This site posed a problem of mixed chemistry: acidic and basic side chains lay among exposed leucines and tyrosines, across helices and loops. A binder had to cover the nonpolar patches while accommodating the charges and backbone groups beside them. The target was a UBC core domain-containing protein from the Asgard group, possibly a single domain of it, and the binder was a nanobody.

Target sequence: MSWEEGKELFKNHIADIIVRQSYKEWKLIDENDLTKGMYSTTTWRDGKTRVTEMTFNAGYPEMPPIIKVIPKPNNPCFDSEGYLHFAEFKSKLVWNRYKDHLNPLIYLIDELYSKYGLDLFFDLD

Starting nanobody: QVQLQESGGGLVQAGGSLRLSCAASGTIYYINRMGWYRQAPGKERELVASISITGLTIYADSVKGRFTISRDNAKNTVYLQMNSLKPEDTAVYYCAVEARDRDKGPGFDQYWGQGTQVTVSS

Predicted complex (target, then binder):
């Protein structure tokens, strides 16, 4: 899949999430450039409010999106700058489960929340 | 339980047309994106086309201008109009639907049809 096809897929997948009321906590980072992705501001179980950013990664959908959380969670899967290291999750194996899905971002967010306790708010209809 | 029923496949000469249909039924709470994948023998399954609930479409480069995806939300049905068919389009075509099942709790799953054979002869 070409870089342009991956970019178009990512923009479509972001648009799906943004227009649905079940994801109302997610907002576009830049209305004029959907490859910058989306962010959500949520209060986690530790009482801290965090911003989660999900942005286009070159090689999408073979590569997962870039995920950064601010402020950095106290969770070994995040580096010192708050980036989620998919290698710590055996992440290519996990991502390969979803890359054949029509919108794999939905399933990635759900798995991160349910399996690793990242408290990514994910409001479904 | 969500069920998918595909139809419209078959044998056609190069240059011909086919129209695939896939209807979702059962305990559907909500349907999101719908689409078509295909898999030729010895090859990985690939996305052919998909369409969002609001009508936003994605096409593989190899089918742009020849295939048209559409959906009827009242019938929970997705269609693939395939024109100017080539032998390279020969594959099993699979309907895929993101749906929330009323009986299986929160969250979406992706449901797959059983596949329908499309064969394009020279």
């Amino acid at each position: 899949m070409s870089w342009e096809e991956g970019k178009e897929l990512f923009k479509n997948h972001i648009a799906d999430i943004i227009v649905r009321q079940s994801y109302k906590e997610w907002k576009l980072i830049d209305e004029n450039d959907l490859t910058k992705g989306m962010y959500s501001t949520t209060t986690w179980r530790d009482g801290k409010t965090r911003v989660t950013e999900m942005t286009f990664n070159a090689g999408y959908p073979e590569m997962p999106p870039i995920i950064k959380v601010i402020p950095k969670p106290n969770n070994p899967c995040f580096d010192s700058e708050g980036y989620l290291h998919f290698a710590e999750f055996k992440s290519k194996l996990v991502w390969n489960r979803y890359k054949d899905h029509l919108n794999p971002l939905i399933y990635l967010i759900d798995e991160l929340y349910s399996k690793y306790g990242l408290d990514l708010f994910f409001d479904l209809d | 339980q969500v069920q998918l029923q595909e139809s419209g496949g078959g044998l056609v000469q190069a240059g011909g047309s086919l129209r695939l249909s896939c209807a979702a039924s059962g305990t559907i709470y909500y349907i999101n994106r719908m689409g078509w994948y295909r898999q030729a023998p010895g090859k990985e399954r690939e996305l052919v086309a998909s369409i969002s609930i609001t009508g936003l479409t994605i096409y593989a480069d190899s089918v742009k201008g020849r295939f048209t995806i559409s959906r009827d939300n009242a019938k929970n049905t997705v269609y693939l109009q395939m024109n100017s068919l080539k032998p390279e389009d020969t594959a099993v075509y699979y309907c895929a639907v993101e749906a929330r099942d009323r009986d299986k709790g929160p969250g979406f799953d992706q449901y797959w049809g059983q596949g329908t054979q499309v064969t394009v002869s020279s």

All structures and changes in binding described here were computed predictions, not experimental observations. Residues are numbered sequentially along each chain, not by an antibody scheme.

In the starting model, the binder's CDR1 met target N12, D16 and R20, and CDR2 rested on target L9 and N12. CDR3 and framework residue Y37 gathered around the target loop bearing L102. Each candidate was made by editing the best nanobody so far, called the parent, and was compared with it.

## Candidate 1: N32S/I58N/Q110E

N32S/I58N/Q110E was predicted to bind far worse. In the parent, N32 hydrogen-bonded to target R20, I58 lay against target L9 and N12, and Q110 hydrogen-bonded to the backbone of target L102. The candidate could not be placed reliably, so its contacts were unknown and no single edit could be blamed.

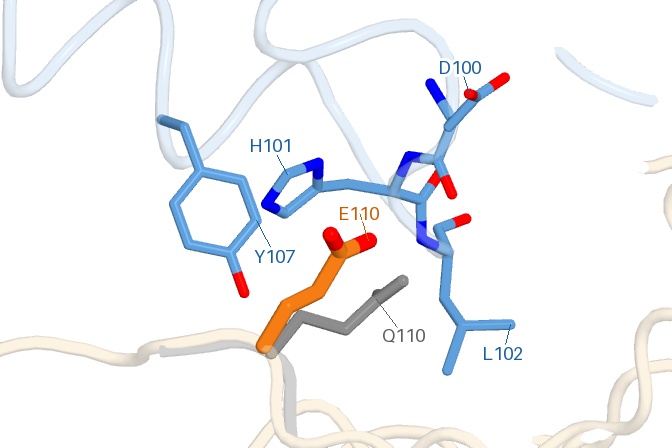
Q110E is overlaid on the parent's pose near target D100, H101, L102 and Y107, with the old side chain gray, the new one orange and target residues blue. These views use one predicted model apiece and draw its polar contacts as dashes; some don't hold up in repeat predictions, and the text doesn't count them.

## Candidate 2: D109V

D109V, in CDR3, was expected to reduce affinity greatly. The aspartate had only grazed target Y107, and the valine variant gave no dependable complex, so contacts did not explain the loss. A branched, nonpolar residue may have disturbed the loop's shape.

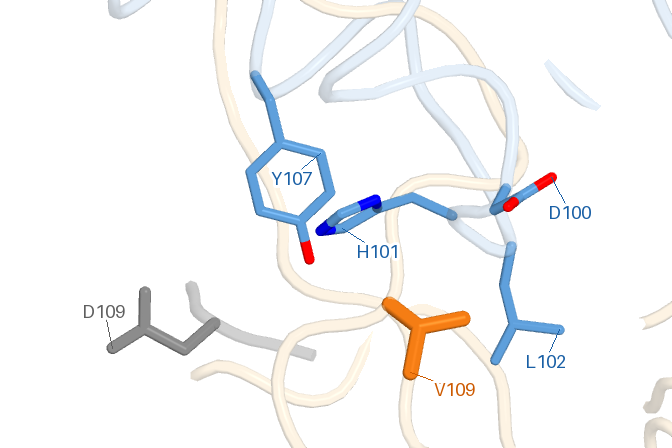
D109V is overlaid on the parent's pose beside target D100, H101, L102 and Y107.

## Candidate 3: Y30M/G35R/L56T

Y30M/G35R/L56T was predicted to bind much worse, and its position on the target was uncertain. Methionine removed the side chain through which binder Y30 had engaged target R20. Binder G35 had lightly touched target L102, and L56 had skirted target N12 and A15. Arginine may have crowded the space at G35, but that edit was not tested alone.

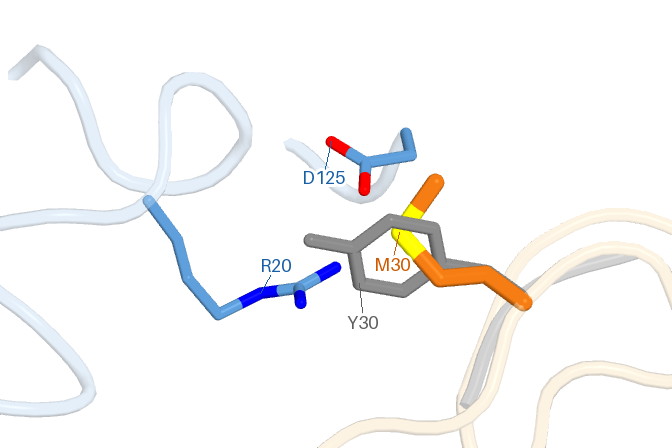
Y30M is superimposed on the parent's pose with target R20 and D125.

## Candidate 4: G107Y

G107Y, in CDR3, was predicted to bind better. Glycine had made no lasting contact, whereas tyrosine lay against target D110, S114 and K115 and hydrogen-bonded to the backbone of the latter two. This added surface apparently outweighed the loss of packing between binder Y30 and target R20. The candidate became the parent.

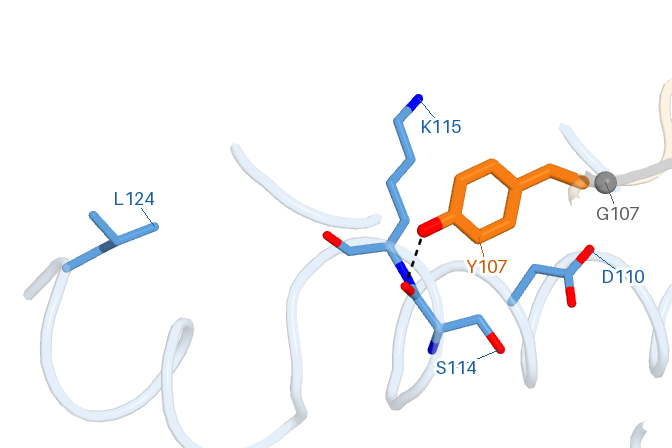
G107Y is shown with target D110, S114, K115 and L124.

## Candidate 5: Q110L

Q110L was expected to reduce affinity sharply. This CDR3 glutamine had rested against target H101 and L102 while hydrogen-bonding to the L102 backbone. No reliable complex emerged, but a leucine side chain cannot form that bond and might have left a backbone group covered without a partner.

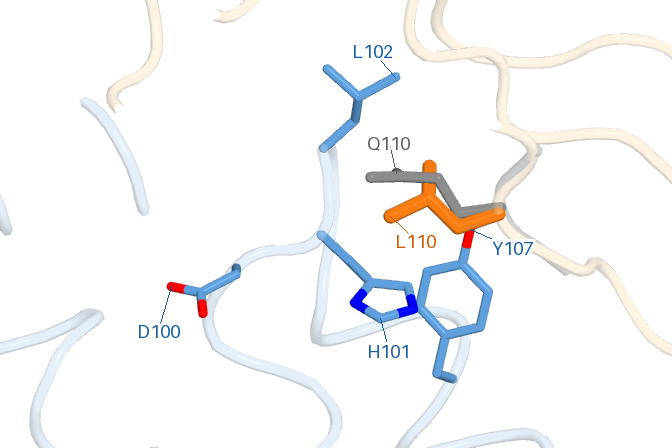
Q110L is overlaid on the parent's pose near target D100, H101, L102 and Y107.

## Candidate 6: D109E

D109E was expected to enhance affinity and was carried forward. Glutamate, like aspartate, only brushed target Y107, but binder E98 gained a hydrogen bond to that tyrosine. The benefit was therefore probably indirect, with the longer side chain letting CDR3 settle differently at unchanged charge.

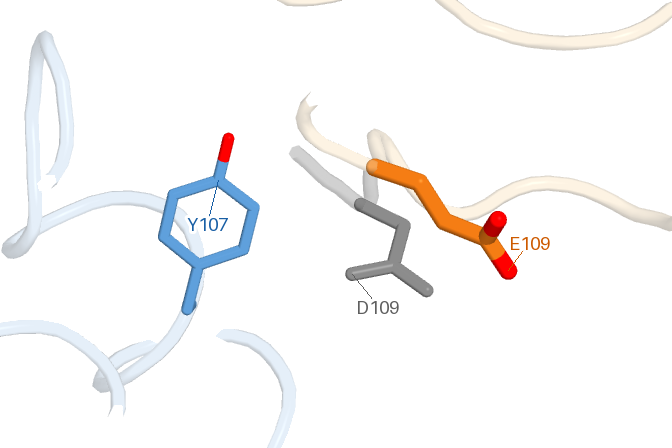
D109E is shown beside target Y107.

## Candidate 7: Q110L

Q110L, now made alongside E109, was again predicted to bind far worse. The parent's glutamine still contacted target H101 and L102, and the leucine variant again had no trustworthy placement. The repeat suggested that the neighboring edit had not relieved the need for glutamine's hydrogen bond.

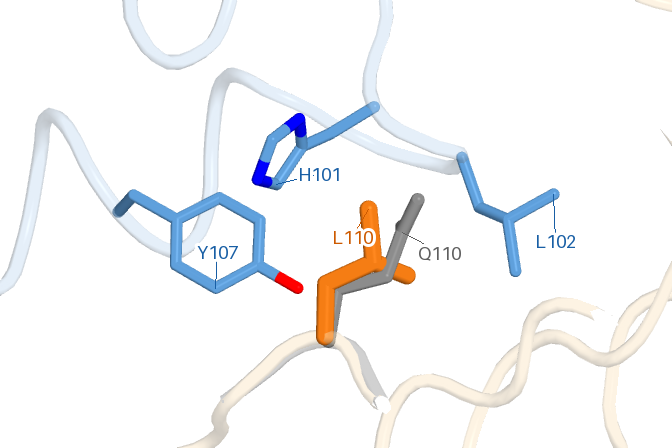
Q110L is superimposed on the parent's pose with target H101, L102 and Y107.

## Candidate 8: G35L/V97G/E98A

G35L/V97G/E98A was expected to reduce affinity severely and yielded no convincing complex. Binder E98 had packed against target L102, N103 and Y107, with hydrogen bonds to the N103 backbone and to Y107 that an alanine side chain could not supply. Binder G35 and V97 had both bordered target L102. Lost bonds, crowding or a looser CDR3 base could each have contributed.

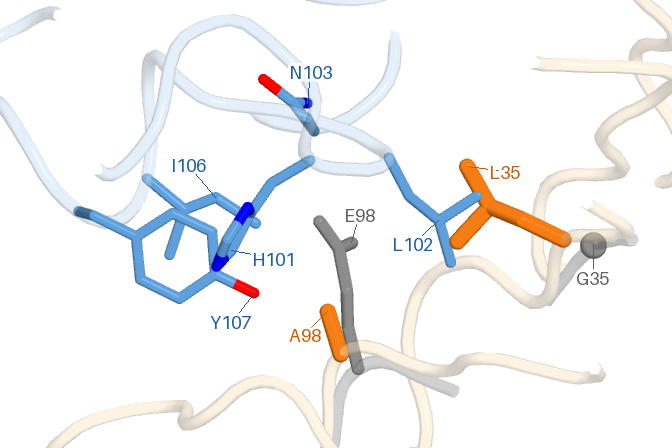
E98A and G35L are overlaid on the parent's pose among target H101, L102, N103, I106 and Y107.

## Candidate 9: Y30F

With Y30F in CDR1, the nanobody was predicted to bind worse. Phenylalanine packed against target R20, which the tyrosine had only skimmed, and binder F108 gained contact with target Y23. However, the hydrogen bond between binder E98 and target Y107 disappeared. The extra packing seemingly did not repay the loss of that bond or of the hydroxyl.

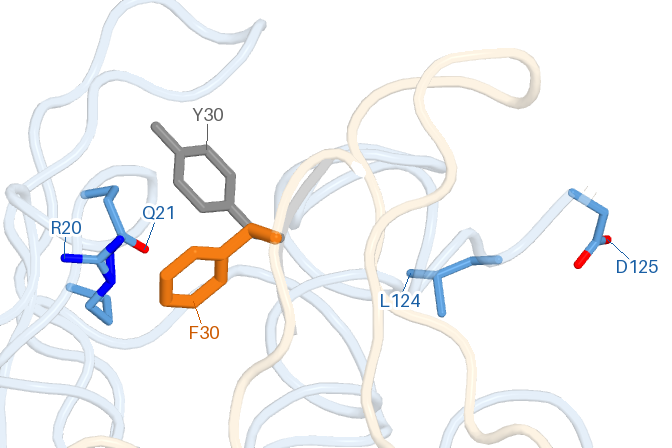
Y30F is shown with target R20, Q21, L124 and D125.

## Candidate 10: R33Y/R100E/Q110E

R33Y/R100E/Q110E was predicted to bind far worse, with no well-defined pose. In the parent, R33 formed a salt bridge with target D16 and a hydrogen bond with target N12, R100 bonded to target S22, and Q110 bonded to the backbone of target L102. Together the edits made the binder considerably more negative, plausibly a poor match for the site's acidic residues.

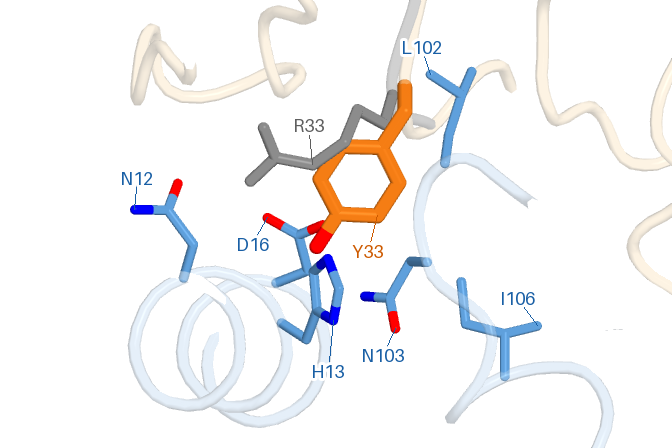
R33Y is overlaid on the parent's pose near target N12, H13, D16 and L102.

## Candidate 11: I53S/Y107G/E109D

I53S/Y107G/E109D was expected to reduce affinity. It undid both accepted edits: binder Y107's packing on target D110 vanished, as did the bond from binder E98 to target Y107. In CDR2, serine also gave up I53's faint contact with target R20. The result agreed with the earlier gains, though the three effects could not be separated.

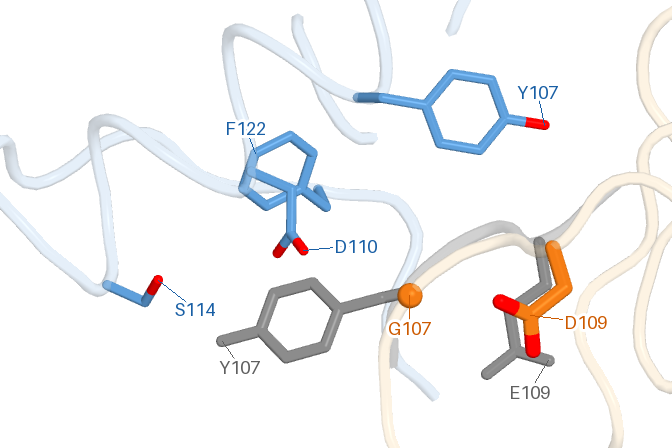
Y107G and E109D are shown with target Y107, D110, S114 and F122.

## Candidate 12: N32S/E98D/P106R

N32S/E98D/P106R was predicted to bind better. Binder D98 kept the hydrogen bonds to target Y107 and the N103 backbone, packed against target I106, and no longer held its charge close to target D16. Binder S32 gave up asparagine's packing on target R20, while R106, like proline, found no steady partner.

Elsewhere, binder R33 gained a bond to the backbone of target N12, and binder F108 gained packing on target Y107 and a bond from its own backbone to target D110. Relief of charge repulsion was a plausible cause, but no edit was isolated. All three passed into the new parent.

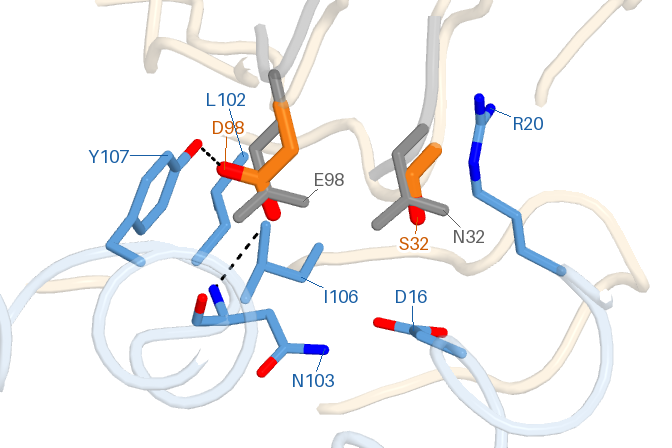
E98D and N32S are shown among target D16, R20, L102, N103, I106 and Y107.

## Candidate 13: E109T

E109T left predicted binding about the same and was not retained. The backbone of binder E109 had hydrogen-bonded to target Y107, which threonine merely grazed. Neither that bond nor the charge seemed essential. Since threonine is branched like valine, branching alone was an unlikely explanation for candidate 2, although the parents differed.

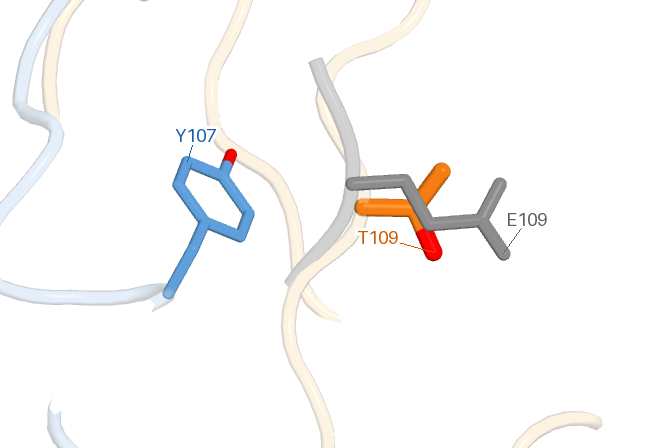
E109T is shown beside target Y107.

## Candidate 14: L56I/I58Y/F108M

L56I/I58Y/F108M was expected to reduce affinity. The ring of binder F108 had reached target R20, Y23, I106 and Y107, whereas methionine met only I106 and L124. Binder Y58 kept target L9 but lost N12, and position 56 stayed peripheral. Binder R33 also lost its bonds to target N12. A new salt bridge from binder K64 to target E5 apparently did not offset these combined losses.

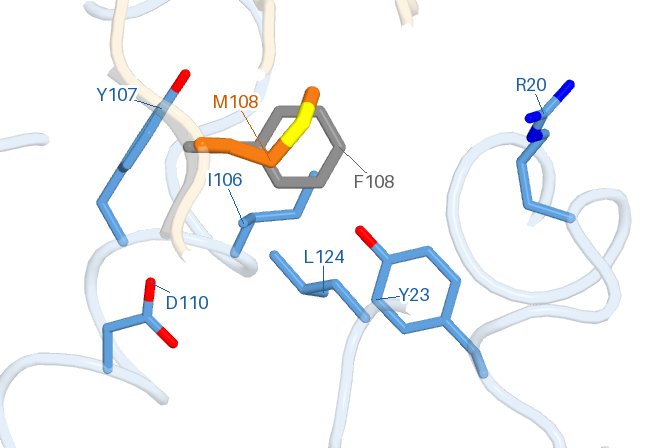
F108M is shown with target R20, Y23, I106, Y107, D110 and L124.

## Candidate 15: Y30W

The Y30W candidate was predicted to bind worse. Both rings lay against target R20, so the contacts offered no explanation. Taken with Y30F, the result suggested that an aromatic ring alone did not substitute for tyrosine.

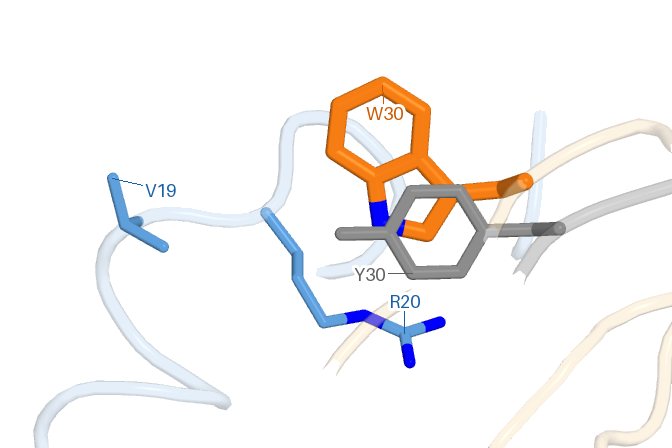
Y30W is shown beside target V19 and R20.

## Candidate 16: T57K

T57K, in CDR2, was expected to leave affinity essentially unchanged, and the parent was kept. Both side chains made only glancing contact with target N12, as suited a position at the rim. Binder R33 lost its bond to the backbone of that residue at no evident cost.

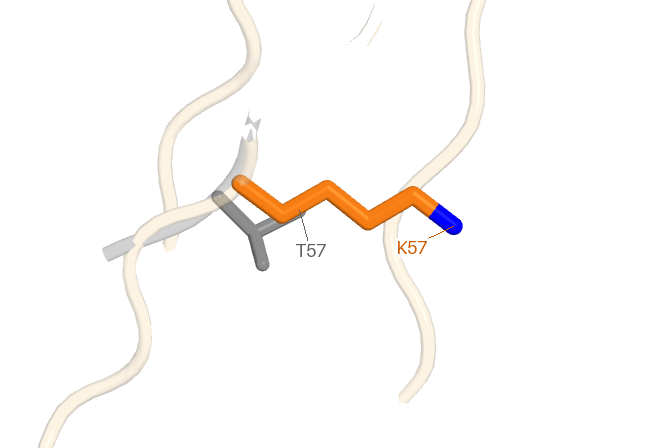
T57K is shown with no target residue near enough to be drawn.

## Candidate 17: S52K

S52K, also in CDR2, was predicted to bind far worse. Serine had just reached target D16, so lysine offered a complementary charge, yet no credible complex resulted. The long side chain may have lacked room, or interfered with binder R33, which already paired with that aspartate.

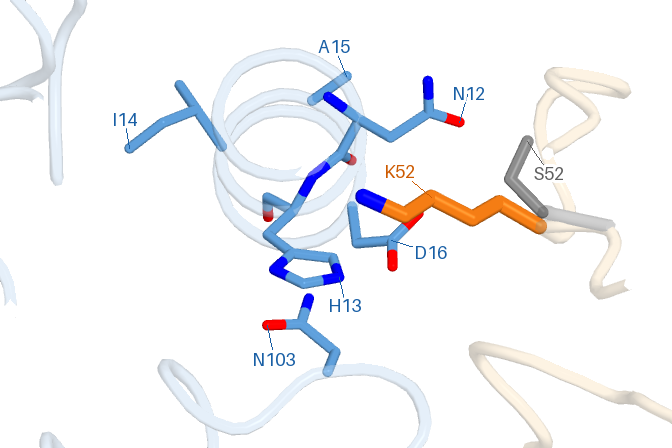
S52K is overlaid on the parent's pose near target N12, H13, A15, D16 and N103.

## The resulting design

Candidate 12 was the best overall. It carried N32S/E98D/P106R/G107Y/D109E and was predicted to bind far better than the starting nanobody, with a confidently modelled interface.

Final sequence: QVQLQESGGGLVQAGGSLRLSCAASGTIYYISRMGWYRQAPGKERELVASISITGLTIYADSVKGRFTISRDNAKNTVYLQMNSLKPEDTAVYYCAVDARDRDKGRYFEQYWGQGTQVTVSS

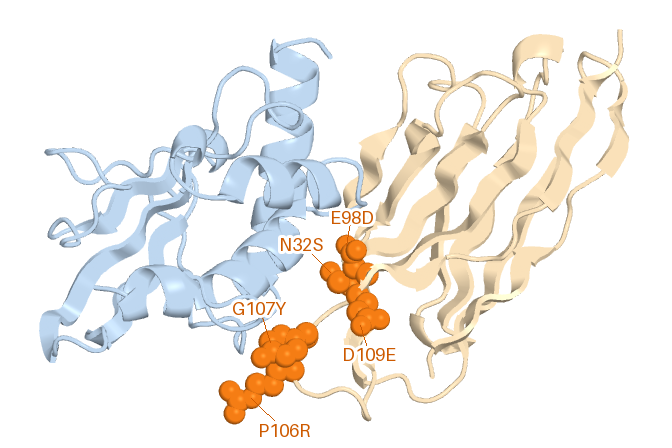
The final complex is shown with the target pale blue, the binder pale orange and the side chains that differ from the start as orange spheres.

## What the site favored

The predictions favored a binder that surrounded target L102 while hydrogen-bonding to the backbone of its loop, through binder Y37, D98 and Q110. Glutamine at 110 had the most direct support, since leucine alone was twice strongly disfavored. Near target D16, the best model paired arginine at binder position 33 with a short acid at 98, although edits at both were tested only in combination.

Around this center, the predictions favored tyrosine at binder positions 30 and 107, facing target R20 and D110 respectively. Less certainly, they favored phenylalanine at 108, spanning target Y23, I106 and Y107, and isoleucine at 58 against target L9. Binder position 109 accepted polar glutamate or threonine.

The changes to avoid were valine at 109, leucine at 110, other rings at 30, lysine at 52 and, tentatively, bulk in place of G35. In these models, a nearby opposite charge or nonpolar patch did not by itself justify an edit: the new side chain apparently also had to fit and to leave the central hydrogen bonds intact.